Changing an antibody against a Raf kinase inhibitor-like protein

The target is a YbhB/YbcL family Raf kinase inhibitor-like protein from Pseudomonadota.

Target sequence: MTPQVFADSPPVKKVYDTIVLHSASLSQNATIDNKQVYKGFGCEGENLSPQISWEGIPAEAKSLALTYYDPDAPSGSGWWHWTVFNIPTSVAEIPEGVSGTDAMPKGAIEGRTDFGESKFGGSCPPVGDKPHRYFLTLHALDVEKLDLDAHAPGAMVGYFINAHSLGQAQIMAVYGR

Starting antibody Fv, numbered sequentially along each chain: VH: QVQLVQSGAEVKKPGSSVKVSCKASGGTDKYMLISWVRQAPGQGLEWMGWIIIRYSFKNYAQKFQGRVIITADESSNTAYMELNSLKSEDTAVYYCAKIIEYYSLFLDDLSDDDFDIWGQGTMVTVSS VL: DIVLTQTPLSLPVSLGDQASISCRSSQSVDDYYGMSSLHWYLQKPGQSPKLLIYKISNRDSGVPDRFSGSGSGTDFTLKISRVEAEDLGVYFCSQVQHGERVTFGAGTKLELK

Every structure and outcome here is computed, with each change judged from a predicted interface rather than a measurement.

Step 1. Light-chain G34F+H98R greatly reduces predicted binding. In the starting design, our first reference, G34 makes no lasting contact, while H98 hydrogen-bonds to target S75 and D114 and rests against S77 and W79. The variant has no reliable placement on the target. Perhaps a long arginine cannot fit where the compact ring sits, but either change could be responsible.

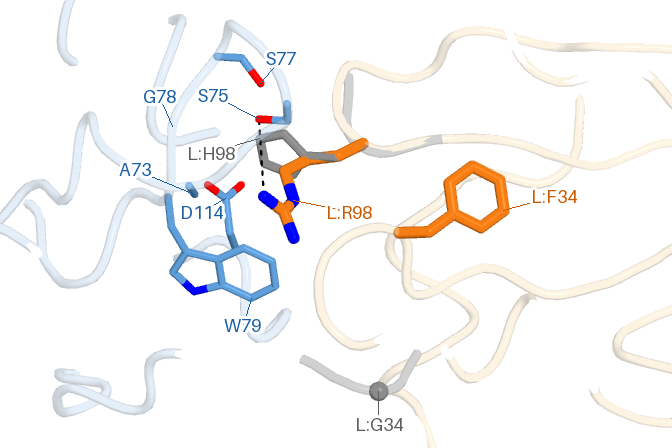
Light-chain G34F+H98R near target S75, W79 and D114, with old side chains in gray, new ones in orange and target residues in blue. Here and below, any dashes link polar atoms that lie close in one sampled model; the text counts only contacts that most of the models share.

Step 2. Light-chain Y32V+H98R also gives a much poorer predicted binder, again without a dependable pose. Y32 hydrogen-bonds to target D70 and lies against a patch including A73, P74 and W79, which valine is probably too short to span. Suspicion falls on H98R, common to both variants, though neither isolates it.

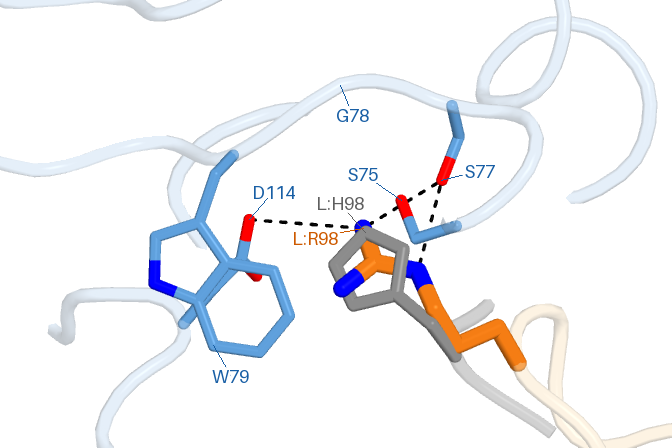
Light-chain H98R near target S75, S77, W79 and D114.

Step 3. With heavy-chain K30R, predicted binding improves. In CDR-H1, lysine forms a salt bridge with target D149. Arginine keeps it, bridges to D147 as well, and hydrogen-bonds to the D147 backbone. Its broad, charged tip seems well suited to spanning this acidic loop. This becomes the reference.

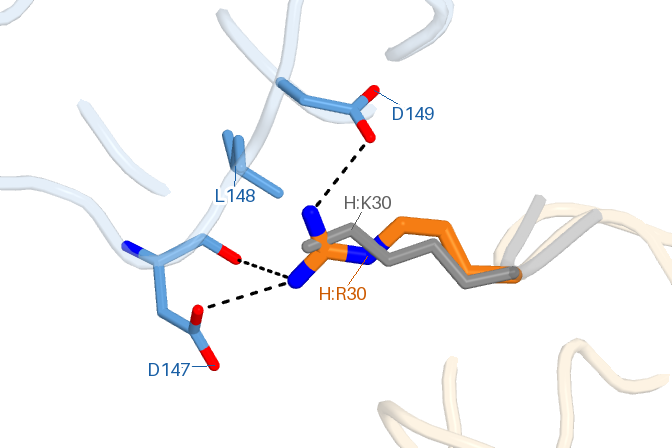
Heavy-chain K30R beside target D147, L148 and D149.

Step 4. Heavy-chain E101L+Y103I reduces predicted binding. In the reference's CDR-H3, E101 brushes target R112 and Y103 lies against it. Now L101 finds no lasting partner, I103 meets target P153 instead, and light-chain H98 loses its hydrogen bond to target S75. Purely greasy side chains may be poor neighbors for R112. We keep neither.

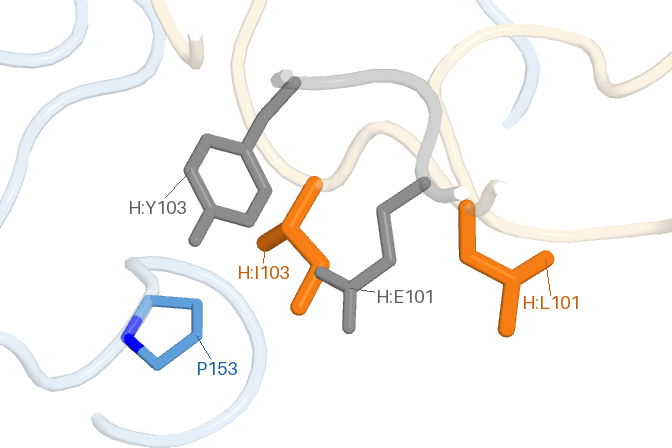
Heavy-chain E101L+Y103I near target P153, with the old binder laid onto the new pose.

Step 5. Heavy-chain Y31H makes a far poorer predicted binder, with no trustworthy pose. The CDR-H1 tyrosine hydrogen-bonds to both the side chain and backbone of target D149, and covers H151, A152, P153 and M156. Histidine is smaller and more polar, so it probably cannot supply the same reach and surface. Tyrosine stays.

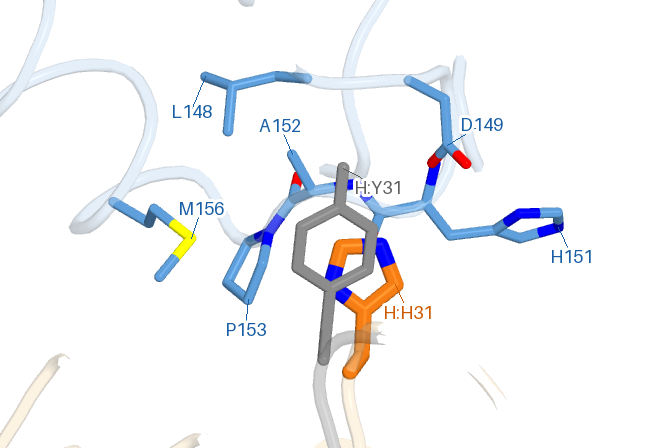
Heavy-chain Y31H near target D149, H151, P153 and M156, with the variant laid onto the earlier pose.

Step 6. Heavy-chain L107E + light-chain G34F improves predicted binding. L107 only grazes target G116 and E107 has no lasting contact, so a charge may suit this apparently exposed position. F34 settles against target P74, where glycine offered nothing. Nearby, light-chain Y32 trades its hydrogen bond to target D70 for contact with F41. We cannot divide the credit, and both changes enter the reference. That G34F is tolerated here points further toward H98R as the trouble in step 1.

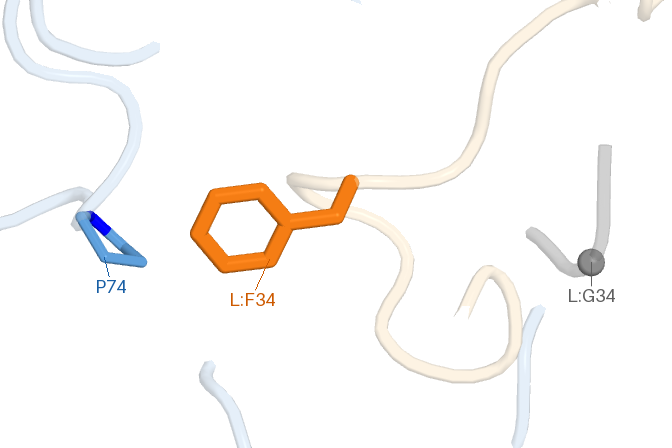
Light-chain G34F beside target P74, with the old binder laid onto the new pose.

Step 7. Predicted binding falls sharply with heavy-chain R30G+F106V, and the model cannot place the antibody with confidence. Glycine cannot make R30's salt bridges to target D147 and D149, and valine lacks the ring that F106 sets against target F41 and F115. Either loss could matter, and the reference stands.

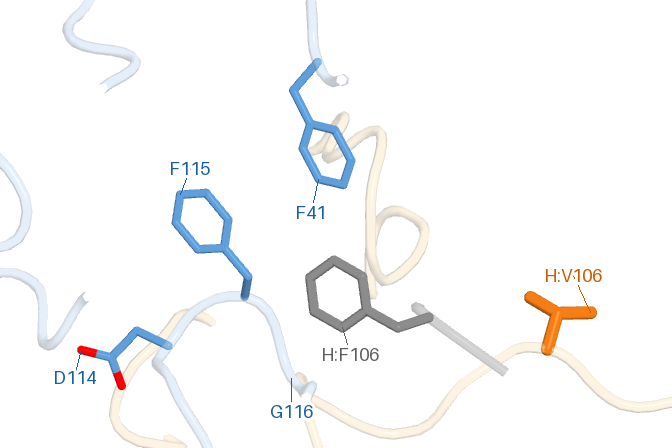
Heavy-chain F106V near target F41, F115 and G116, with the variant laid onto the earlier pose.

Step 8. Heavy-chain I52Y + light-chain D31S yields a better predicted binder. In CDR-H2, I52 touches target M156; the larger tyrosine keeps that contact and extends to P153. In CDR-L1, D31 only skims target P126, and serine makes no lasting contact. The extra nonpolar coverage is a plausible cause, though removing the charge may also help. We carry both forward.

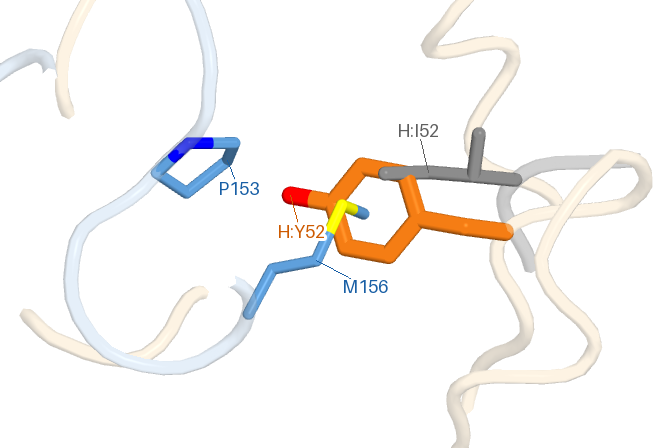
Heavy-chain I52Y beside target P153 and M156.

Step 9. Heavy-chain Y55F leaves predicted binding essentially unchanged. The hydrogen bond to the backbone of target D147 goes with the hydroxyl, but the ring still nestles against L148, M156 and F160. Heavy-chain R30 picks up a bond to that backbone, while heavy-chain R54 loses its salt bridge to D147. The ring appears to matter more than the hydroxyl. The reference keeps tyrosine.

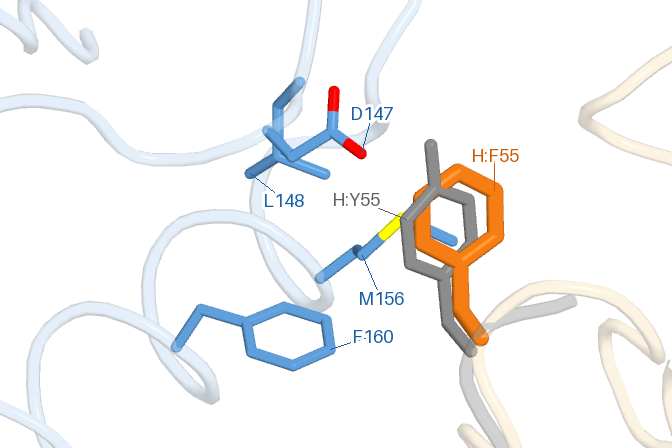
Heavy-chain Y55F among target D147, L148, M156 and F160.

Step 10. Heavy-chain R30K + light-chain Y32F is a much poorer predicted binder. Lysine bridges to target D147 but gives up D149. F32 stays against target F41, W79 and F115, but loses the tyrosine's hydrogen bond to the C124 backbone. Step 3 suggests that returning to lysine accounts for some of the cost, although we cannot say how much. Neither change is kept.

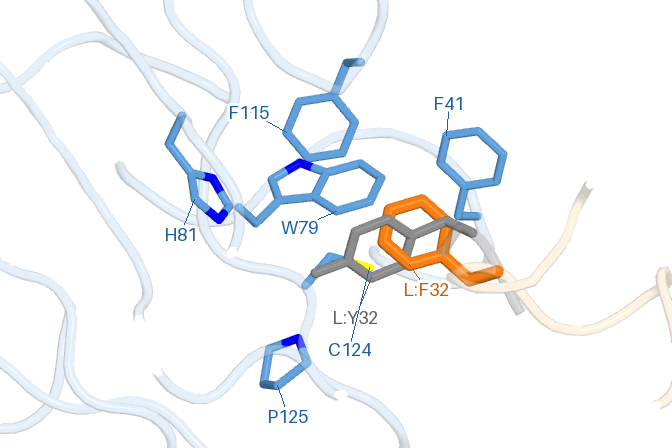
Light-chain Y32F near target F41, W79, F115 and C124.

Step 11. Heavy-chain F106Y + light-chain H98Y strongly reduces predicted binding and leaves no reliable pose. In the reference, F106 lies against target F115 and G116, while H98 hydrogen-bonds to target S75 and the G78 backbone. A hydroxyl at the first position or a larger ring at the second may crowd the interface. We set both aside.

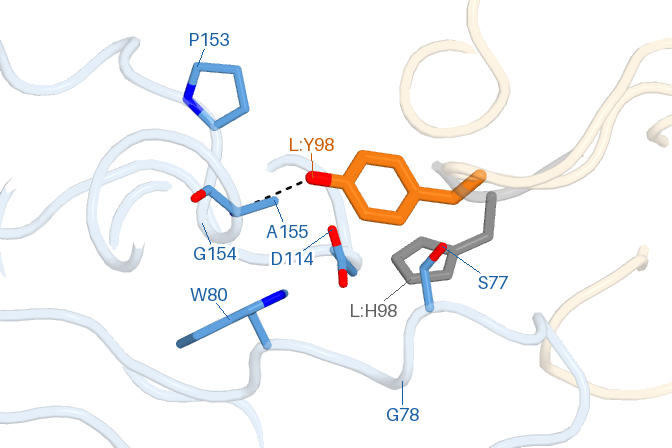
Light-chain H98Y near target S77, G78 and D114.

Step 12. With heavy-chain R54A, predicted binding drops steeply. The CDR-H2 salt bridge to target D147 disappears, the antibody shifts, and heavy-chain R30 loses its bridge to target D149. Yet R54's bridge also vanished in step 9 at no evident cost, so that contact alone does not explain the drop. The arginine's charge or bulk may help position the surrounding loops, and it stays.

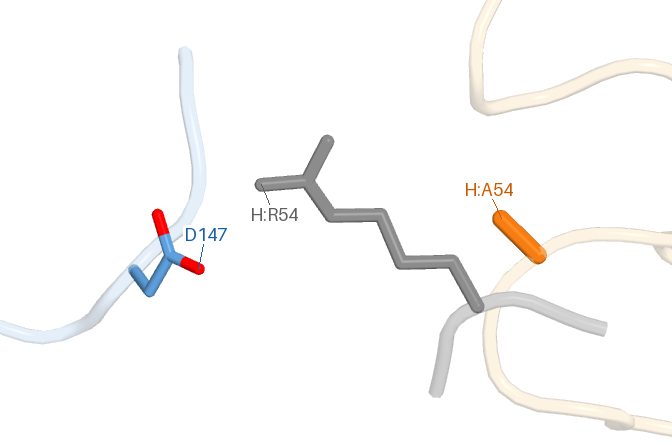
Heavy-chain R54A beside target D147.

Step 13. Light-chain Y32R+Y33T produces a better predicted binder. Y32 lies against target F41, W79 and F115 and hydrogen-bonds to the C124 backbone, while Y33 covers A73, P74, W79 and P126. Afterward, R32 merely brushes F41, and T33 has no lasting contact. These losses do not explain the gain, but they suggest the CDR-L1 rings are dispensable in this design. The pair joins the reference.

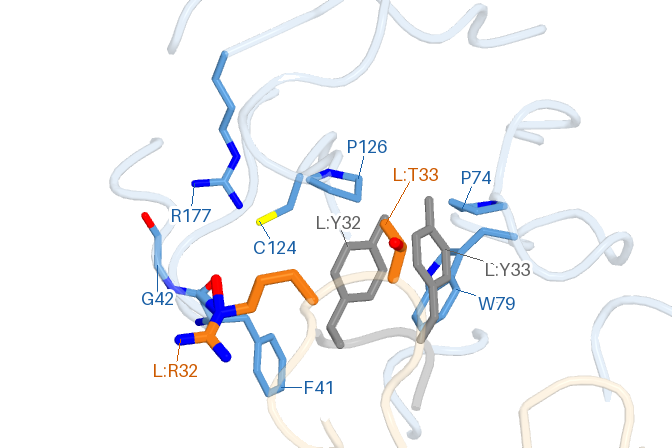
Light-chain Y32R+Y33T near target F41, P74, W79, C124 and P126.

Step 14. Heavy-chain F106S reduces predicted binding. Phenylalanine rests on target F115 and G116, whereas serine makes no lasting contact. Heavy-chain Y102 also loses its hydrogen bond to the target D114 backbone, and heavy-chain Y103 leaves target P153. The ring may both cover the target and steady CDR-H3, so we retain it.

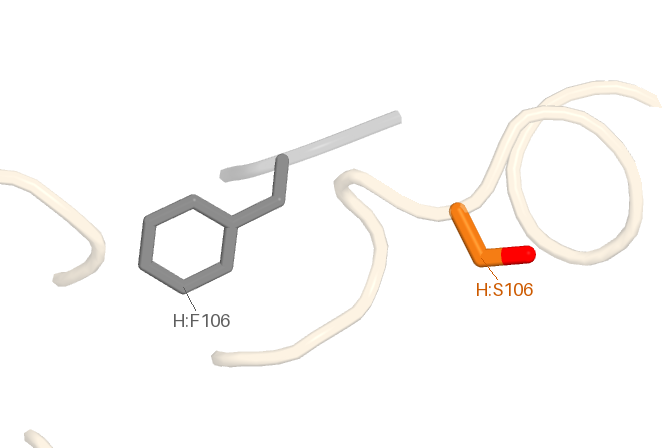
Heavy-chain F106S, with the old binder laid onto the new pose and no target residue close enough to draw.

Step 15. Heavy-chain Y102T+Y103H gives a far poorer predicted binder. Y102 hydrogen-bonds to the target D114 backbone, while Y103 bonds to D114 and spans R112, G116 and P153. T102 makes no lasting contact, and H103 holds only R112. The pose shifts, pulling heavy-chain F106 off target F115 and G116. The smaller side chains probably cannot brace the loop, and neither is kept.

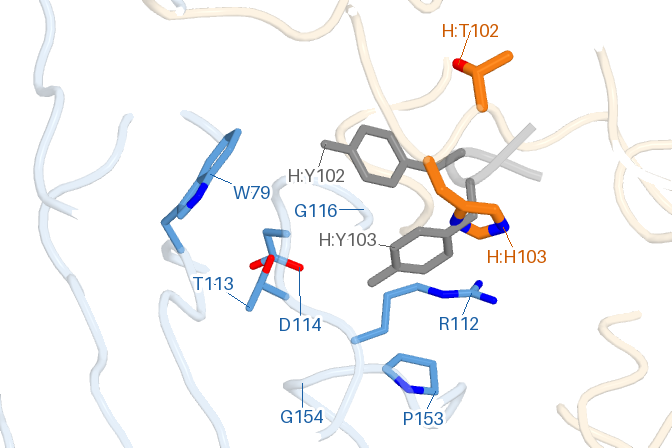
Heavy-chain Y102T+Y103H near target R112, D114, G116 and P153.

The best design is the one from step 13, carrying heavy-chain K30R+I52Y+L107E and light-chain D31S+Y32R+Y33T+G34F. It is a far better predicted binder than the start, with a confidently modelled interface in which heavy-chain E107 now forms a salt bridge with target R112.

Final sequence: VH: QVQLVQSGAEVKKPGSSVKVSCKASGGTDRYMLISWVRQAPGQGLEWMGWIYIRYSFKNYAQKFQGRVIITADESSNTAYMELNSLKSEDTAVYYCAKIIEYYSLFEDDLSDDDFDIWGQGTMVTVSS VL: DIVLTQTPLSLPVSLGDQASISCRSSQSVDSRTFMSSLHWYLQKPGQSPKLLIYKISNRDSGVPDRFSGSGSGTDFTLKISRVEAEDLGVYFCSQVQHGERVTFGAGTKLELK

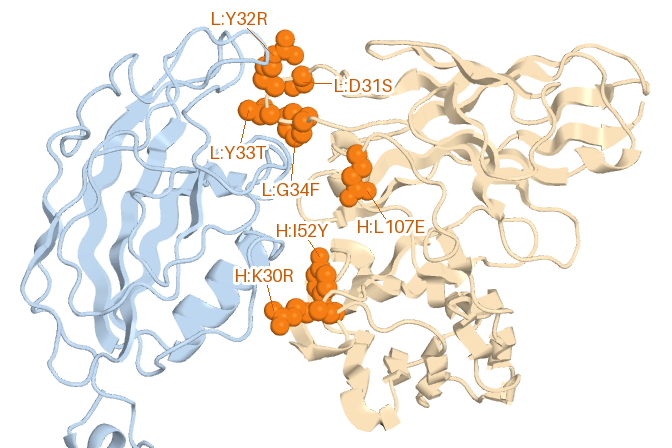
The final complex, with the target in pale blue, the binder in pale orange and side chains that differ from the start as orange spheres.

So what does this target want? At its acidic D147 and D149, the predictions favor arginines at heavy-chain 30 and 54, with tyrosine at heavy-chain 31 joining that loop to the surface around P153 and M156. Over target M156, Y159 and F160, the favored design places aromatic rings at heavy-chain 52, 55 and 57. Tyrosine and phenylalanine serve about equally at 55, while 57 is never varied.

Along target R112 to G116, the predictions favor phenylalanine at heavy-chain 106 and, on the evidence of paired changes, tyrosines at 102 and 103. They also favor keeping histidine at light-chain 98, beside target S75, W79 and D114, although it is only ever replaced alongside another change.

The predictions argue against shrinking the heavy-chain rings, removing either arginine or putting a larger side chain at light-chain 98. They leave more freedom in CDR-L1, where giving up contacts can accompany better predicted binding.